Designing a minibinder against a bacterial AbiEii/AbiGii toxin family nucleotidyl transferase

Target sequence: MKANRAASIRQRLLNRSRQEQETFDAVLNRFGRERLLYRIGISEYCDRFLLKGAMLFALWYDMPHRPTRDMDLLGFGPGELFVLERVFREIAQQRVDDGLAFSETVTAAEIRNEANYAGARVTLLATLEQARIPLQVDIGFGDPVTPEAEQIDYPVLLEDLPPPRLGAYPVYTVIAEKLQAIVSLGMVNSRLKDYFDLQVLLVREELDAQVLAEAVRRTFAVRSTPLPQQVPLGLSSEFGEDPDKQAQWRAFLQRNELAEIPLPAVVSQIREGLVPVLFQAGEL

Starting binder sequence: SREELKEQILEAFIALMKAVREFRERRERYIRSRDDGRDGRSERRAIRRNIFNIRLALSALIFLLRQS

Co-folded model of the target and the binder:
């Protein structure tokens, strides 16, 4: 029987939004992102992208502490905008029995992040029946992966659909990049989520110090960031005790319904765990 | 300073107690959801987040107590 696959899936997602007390739009976006990752993983381009960023935390901890529409990837190979448009059009147009249809219109634009690194933003549009699901993928290039990419299965919203399988950042690279941002930005750093993320990683992960120091060394080198020989400002008592930083921290925690652990304590935990690694990386 | 450390210890302890209270409230909601025959998947996810928050607050508190 030719059932309306899109209508069935749409209804199941609506039921999930009610059960989880999320807006239907939010659940649709999560589904669209999951199914685009699936298409990446089965495409001929699967080796050209690694998953990173907030969606990777959802995998590791089943704790999306900040809902996002962002998909963040590390790209390999050609990064020209017209190439990325073609690649993602081919990825999106693959035939998958999940009720989604992707528009053939795919646009890529250059972006610059706070660290001034070159990247691209690819915009796609999926539809599920008549519901529109705009999707955005941010792709960075040129960063090292230490020790190596890991293969993952990404969780699915609907259990009968195949899970995305693709490469992702190892935890060591995630820590190194967050640490580089903290060192580079010093007292002007407003990325308080990075402090929370590092606390999470230090509490949850058993980390090999030598691998972590190598990840730090390689990431700082590529990003032209000198390895500090003293406690960096972003991990100093001055940062943790600054009233404006503490206010931003409390707002971040409250907005995300997180435990209100004081910023000075979190900074101290990170300093104790990672400053020795920074110094070890400098000795190499 | 000693006074700043005592303040941080108190704040971490309050955060821990609040996280434990929220865990108990969510666990009760999960039990009711399951008794009603619902999936309970979102409640289980919220419970895991609360347990994770407890772990973070406890870790911070233990760290601060070692400094005193």
């Amino acid at each position: 029987m030719k059932a309306n696959r899109a209508a069935s899936i749409r209804q199941r997602l609506l039921n999930r939004s009610r059960q989880e007390q999320e807006t239907f739009d939010a659940v649709l976006n999560r589904f669209g992102r999951e199914r685009l990752l699936y298409r990446i993983g089965i495409s001929e381009y699967c080796d050209r992208f690694l998953l990173k960023g907030a969606m990777l935390f959802a995998l590791w901890y089943d704790m999306p502490h900040r809902p996002t529409r962002d998909m963040d990837l590390l790209g390999f190979g050609p990064g020209e905008l017209f190439v990325l448009e073609r690649v993602f059009r081919e990825i999106a147009q693959q035939r998958v029995d999940d009720g989604l249809a992707f528009s053939e219109t795919v646009t890529a634009a250059e972006i610059r992040n706070e660290a001034n690194y070159a990247g691209a933003r690819v915009t796609l549009l999926a539809t599920l029946e008549q519901a529109r699901i705009p999707l955005q993928v941010d792709i960075g290039f040129g960063d090292p992966v230490t020790p190596e990419a890991e293969q993952i299965d990404y969780p699915v919203l609907l259990e009968d659909l195949p899970p995305p399988r693709l490469g992702a950042y190892p935890v060591y690279t995630v820590i190194a990049e967050k640490l580089q941002a903290i060192v580079s930005l010093g007292m002007v750093n407003s990325r308080l989520k990075d402090y929370f993320d590092l606390q999470v990683l230090l509490v949850r992960e058993e980390l090999d110090a030598q691998v972590l120091a190598e990840a730090v060394r390689r990431t700082f080198a590529v990003r032209s960031t000198p390895l500090p020989q003293q406690v960096p400002l972003g991990l100093s008592s001055e940062f943790g005790e600054d009233p404006d930083k503490q206010a931003q921290w409390r707002a971040f925690l409250q907005r995300n319904e997180l435990a209100e652990i004081p910023l000075p304590a979190v900074v101290s935990q990170i300093r104790e765990g990672l400053v020795p690694v920074l110094f070890q990386a400098g000795e190499l | 300073s000693r006074e700043e450390l005592k303040e941080q210890i108190l704040e971490a302890f309050i955060a821990l107690m609040k996280a434990v209270r929220e865990f108990r409230e969510r666990r009760e909601r999960y039990i009711r959801s399951r008794d009603d025959g619902r999936d309970g998947r979102s409640e289980r996810r919220a419970i895991r987040r609360n347990i994770f928050n407890i772990r973070l607050a406890l870790s911070a508190l233990i760290f601060l107590l070692r400094q005193s």

Every structure here is computed rather than measured, so read each effect on binding as a prediction.

What is the expected affinity change for the L56M variant? An increase. In the binder's second helix, L56 rests against the target's F196, Q199, V200 and V203, a largely hydrophobic surface. Methionine keeps the last three but lets go of F196. Elsewhere, binder A57 leaves target I261, binder S59 loses its hydrogen bond to Q269, and binder R45 is no longer near the like-charged R16. The contacts offer no clear reason for the gain, though a flexible, unbranched side chain may settle more comfortably here. This variant becomes the baseline.

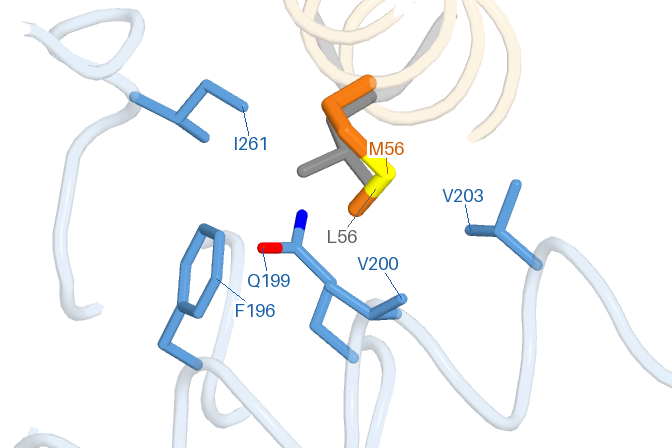
L56M beside target F196, Q199, V200 and V203, with the old side chain gray, the new one orange and the target's residues blue. Dashes in these pictures mark polar contacts in a single prediction; a bond that most other predictions lack is treated as absent in the text.

Should F63Q be considered a gain-of-binding variant? No, it is predicted to lose a great deal of binding. Near the end of the second helix, F63 lies across the target's helical residues S268, Q269 and E272. Glutamine still touches Q269 and forms hydrogen bonds to S268 and E272, while binder E11 slips off target P262. Although the site is lined with polar residues, a broad ring covering it seems to be worth more than hydrogen bonds that water could supply just as well. Phenylalanine stays.

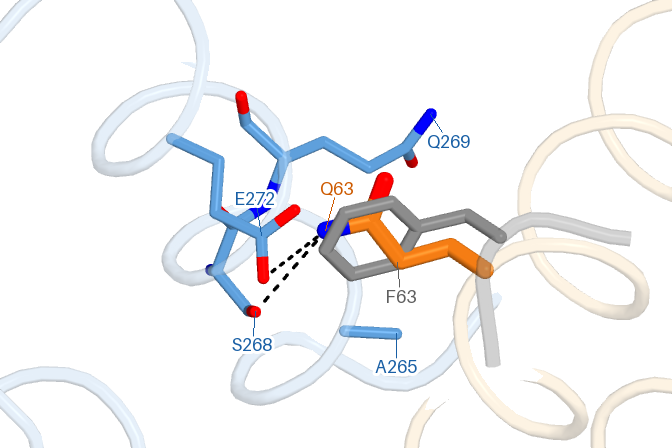
F63Q with target A265, S268, Q269 and E272.

Does predicted binding rise after F52A? No, it falls. In the baseline, F52 reaches from the second helix to the target's M63, F196 and V200. Alanine makes no lasting contact, and binder R49 also loses its salt bridge to target E257. A lone methyl group probably leaves too much empty space beside this hydrophobic patch, and the mutation is dropped.

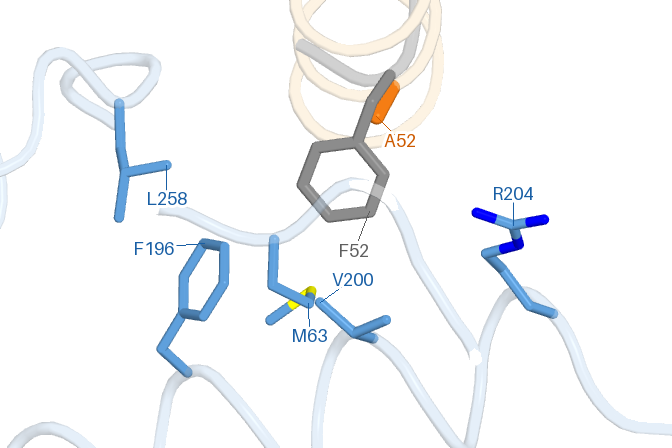
F52A with target M63, F196, V200, R204 and L258.

Is the variant carrying Q8N and R45K likely to gain or lose affinity? Likely neither; predicted affinity holds about level. On the first helix, the shorter N8 sits against target P262 and P264 just as glutamine did. On the second, R45 forms salt bridges with target E20 and E22, leans on P64 and lies near the positive R30, whereas lysine keeps only the E22 bridge. Binder K18 also loses its bridge to target E260. Both mutations preserve the character of the side chain, which may be why they are tolerated. The baseline is unchanged.

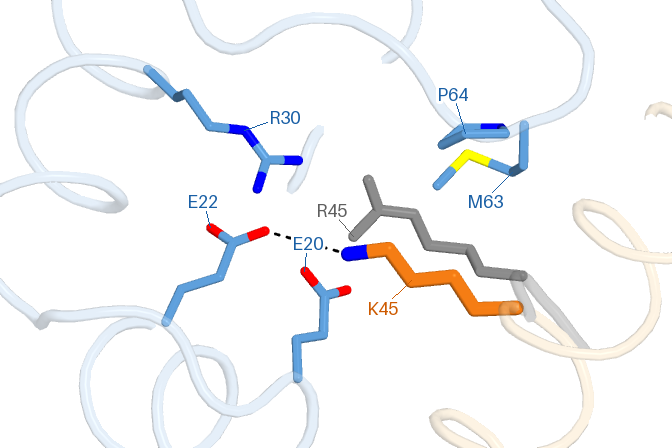
R45K with target E20, E22, R30 and P64.

What affinity change should we expect from E7R with N53Y? A large decrease. Position 7, on the first helix, has no steady hold on the target with either residue. N53, on the second, tucks against the target loop at L258 and A259 and hydrogen-bonds to the backbone of E257 and A259. Tyrosine stays on L258 but trades those bonds for one to the backbone of target H65, and the salt bridge from binder R49 to E257 disappears. Losing a small amide that fits the loop is the likelier cause, although E7R may contribute. Neither is kept.

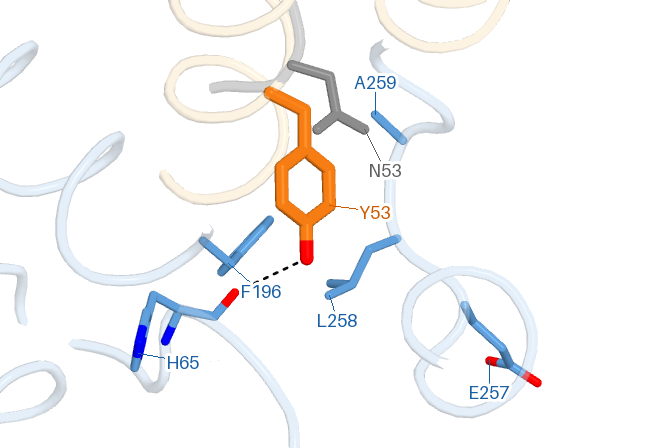
N53Y with target H65, E257, L258 and A259.

Does A57L count as a gain-of-binding variant? No, its modelled binding is far weaker. A57, on the second helix, only grazes A259 and I261 in the same target loop. Leucine presses against both, but binder A60, a turn further along, comes away from I261. More contact at one position need not mean a better fit: the larger side chain probably props the helix away from the loop. Alanine remains.

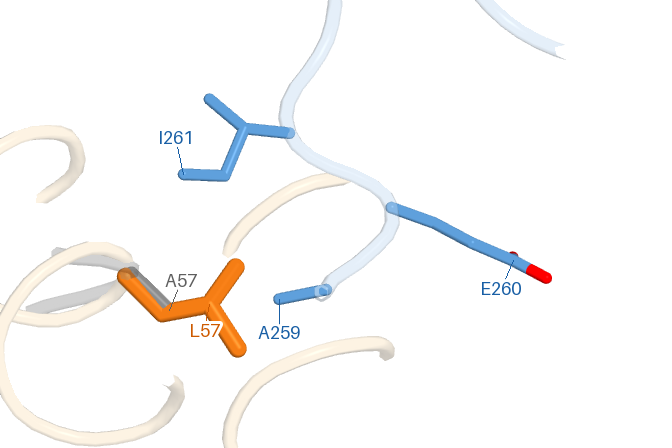
A57L with target A259, E260 and I261.

Does computed binding rise when M56W is combined with F63Q? No, it falls sharply. Tryptophan gives up methionine's contacts with target V200 and V203, reaches F196, W249, L253, A259 and I261, and hydrogen-bonds to Q199. Q63 touches only Q269, where phenylalanine also covered S268 and E272. Since F63Q was very costly alone, we cannot say whether tryptophan does harm, only that its wider reach fails to rescue the pair. Both are set aside.

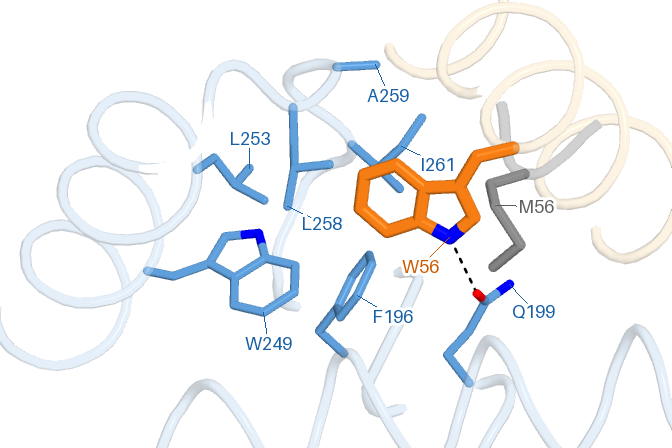
M56W with target F196, Q199, W249, L253, A259 and I261.

Would Q8F with S42N be likely to gain or lose affinity? It is predicted to lose affinity. F8 meets the same target prolines, P262 and P264, as glutamine did, so the ring finds no new partner. Early in the second helix, S42 hydrogen-bonds to the backbone of target Q19; asparagine instead rests on Q19 and Q21 and bonds to Q21. Binder A15 also leaves target E260. Either added bulk or the lost backbone bond could be responsible, and the baseline stands.

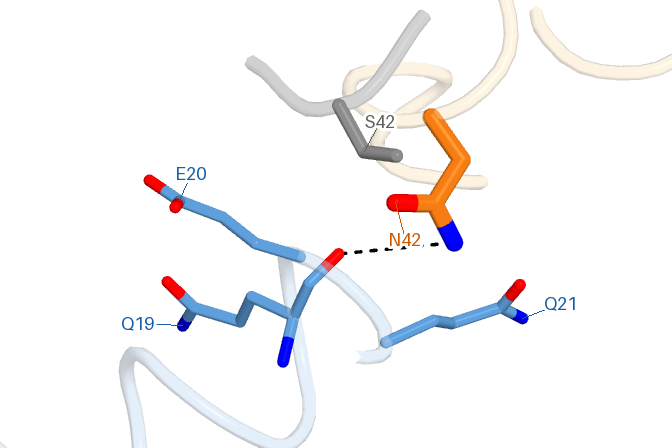
S42N with target Q19, E20 and Q21.

What is the expected affinity change for R55E together with F63L? A steep decrease. R55, on the second helix, lies against target R204 despite their like charges. Glutamate turns that into a salt bridge and also touches V203, which looks favorable. L63, however, keeps only Q269 of the target residues that phenylalanine covered. The pattern recalls F63Q and suggests that hydrophobicity alone cannot replace the ring, but the two mutations cannot be separated. Neither goes forward.

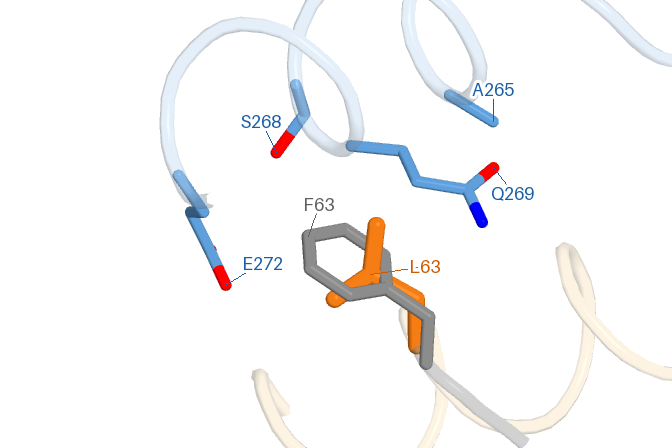
F63L with target A265, S268, Q269 and E272.

Should we regard A57M as a gain-of-binding variant? No, the model predicts a heavy loss. Where alanine hardly met the target loop, methionine lies along A259, E260 and I261. Meanwhile, binder N53 loses its hydrogen bonds to the backbone of E257 and A259. As with leucine, a bigger residue at 57 gains contact at a neighbor's expense, which suggests that even a flexible side chain has too little room. The baseline keeps A57.

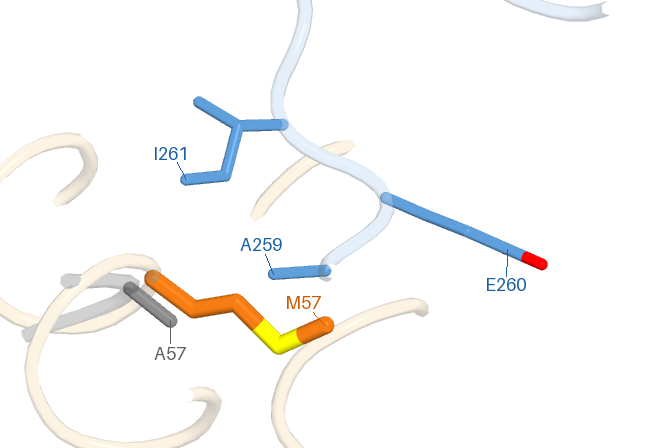
A57M with target A259, E260 and I261.

Does predicted binding rise after R45K and Q67E? No, it stays roughly flat. This time K45 preserves the salt bridges to both E20 and E22 on the target and remains near R30, giving up arginine's packing on E20 and P64. At the binder's tip, Q67 only brushes target E272, and glutamate puts a like charge beside it. Any repulsion may be softened by water at the end of the helix. The pair is not adopted.

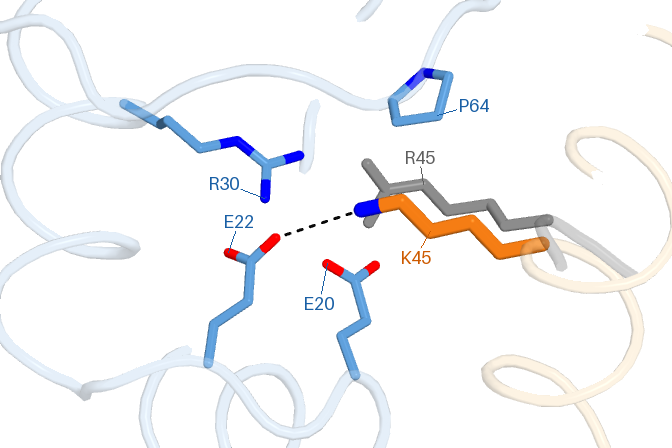
R45K with target E20, E22, R30 and P64.

Is the R55I and A57D variant likely to gain or lose affinity? It is predicted to lose a great deal. The model cannot place this binder reliably, so there are no new contacts to interpret. Isoleucine replaces the arginine beside target R204, and aspartate brings a charge into the narrow space by A259 and I261. Burying that charge would plausibly be costly, but the blame cannot be assigned to either mutation. Both are discarded.

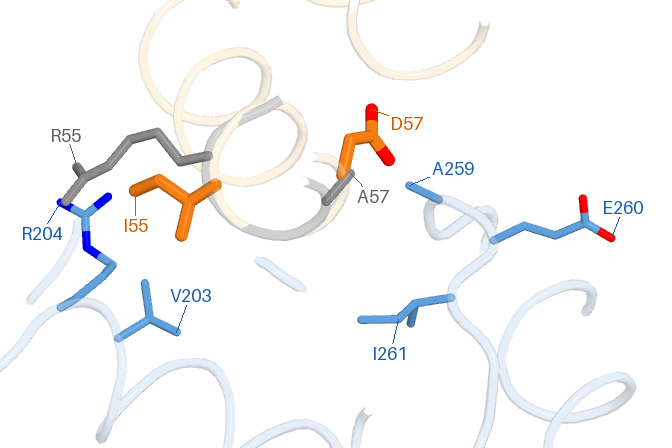
R55I and A57D with target V203, R204, A259, E260 and I261.

How is affinity expected to change with E4P and F63R? It decreases. At the start of the first helix, E4 sits near the like-charged target E241; proline has no steady contact and may disturb the helix. R63 lies on target S268 and Q269, hydrogen-bonds to S268 and the A265 backbone, and forms a salt bridge with E272. The loss is milder than in the other variants at 63, perhaps because arginine's flat end partly imitates a ring, though E4P clouds the comparison. The baseline holds.

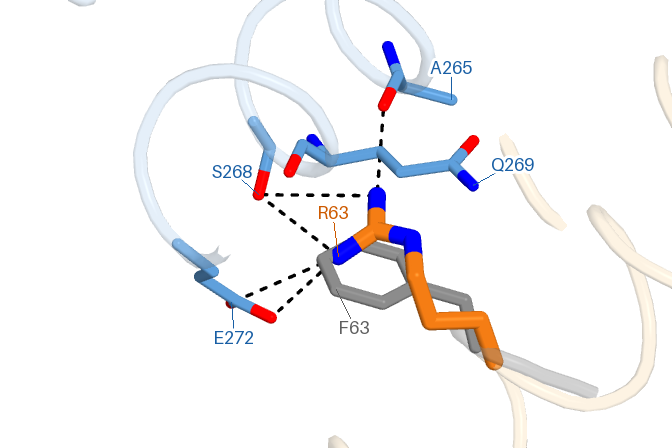
F63R with target A265, S268, Q269 and E272.

Should E4D with R66D be considered a gain-of-binding variant? No, it is predicted to be about neutral. D4 keeps a negative charge near target E241. Position 66, at the end of the second helix, has no steady target contact in either the baseline or the variant. Both sites appear peripheral, and neither mutation is retained.

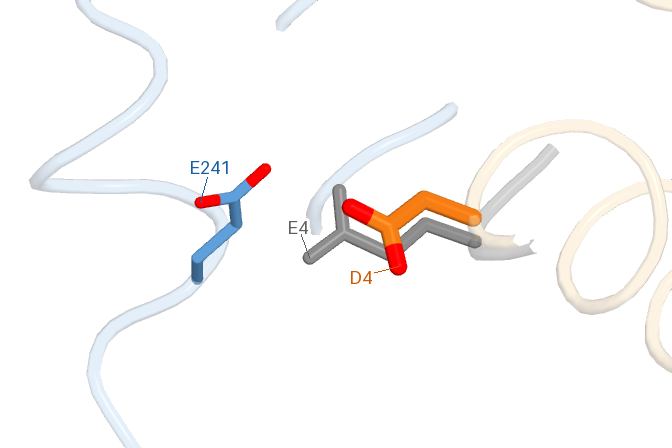
E4D with target E241.

Does modelled binding rise after R45K with F52L? Yes, it rises. K45 keeps the salt bridges to target E20 and E22 but leaves P64. L52 only skims target F196, where phenylalanine packed against M63, F196 and V200. Elsewhere, binder A57 settles on target I261 and binder S59 regains its hydrogen bond to Q269, while K18 loses its bridge to E260. Leucine may let the helix seat better while filling space that alanine left empty. The earlier R45K variants were neutral, which points toward F52L, but it is never tested alone. Both mutations enter the baseline.

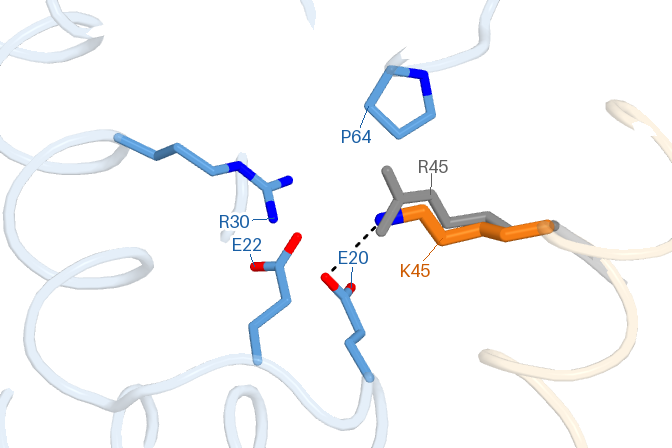
R45K with target E20, E22, R30 and P64.

Are E11D and I14A together likely to gain or lose affinity? Likely neither; computed affinity is about the same. On the first helix, D11 rests on target P262 as glutamate did, and position 14 makes no steady target contact before or after. Binder K45 picks up target P64, but the interface otherwise changes little, and these mutations are left out.

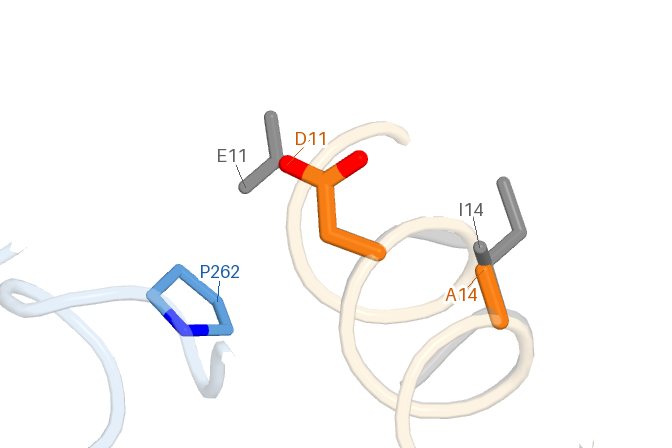
E11D and I14A with target P262.

The best design overall therefore carries R45K, F52L and L56M. Its predicted binding is far better than that of the start, and its interface is modelled with confidence.

Final binder sequence: SREELKEQILEAFIALMKAVREFRERRERYIRSRDDGRDGRSERKAIRRNILNIRMALSALIFLLRQS

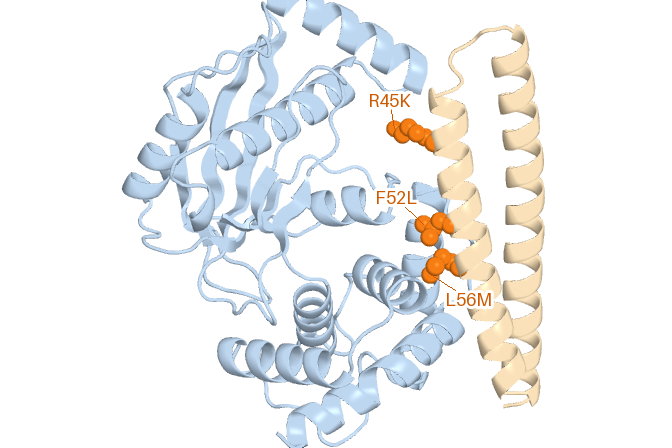
The final complex, with the target pale blue, the binder pale orange and the side chains that differ from the start as orange spheres.

So what does this target want from a binder? The predictions favor a closely seated second helix, with methionine at 56 against target Q199, V200 and V203, and phenylalanine at 63 across S268, Q269 and E272. They favor a medium-sized hydrophobic residue at 52, with the caveat that leucine arrived alongside R45K. Along the target loop from E257 to I261, they favor asparagine at 53 to bond with the backbone and alanine at 57 to leave room.

Around that core, the final model pairs binder K45 with target E20 and E22, R48 with D62, R49 with E257 and R66 with E272. Either lysine or arginine appears to serve at 45, and the first helix tolerates conservative changes at 4, 8 and 11. The predictions argue against enlarging 57, trimming 52 to alanine, or giving up the ring at 63, even in exchange for new hydrogen bonds.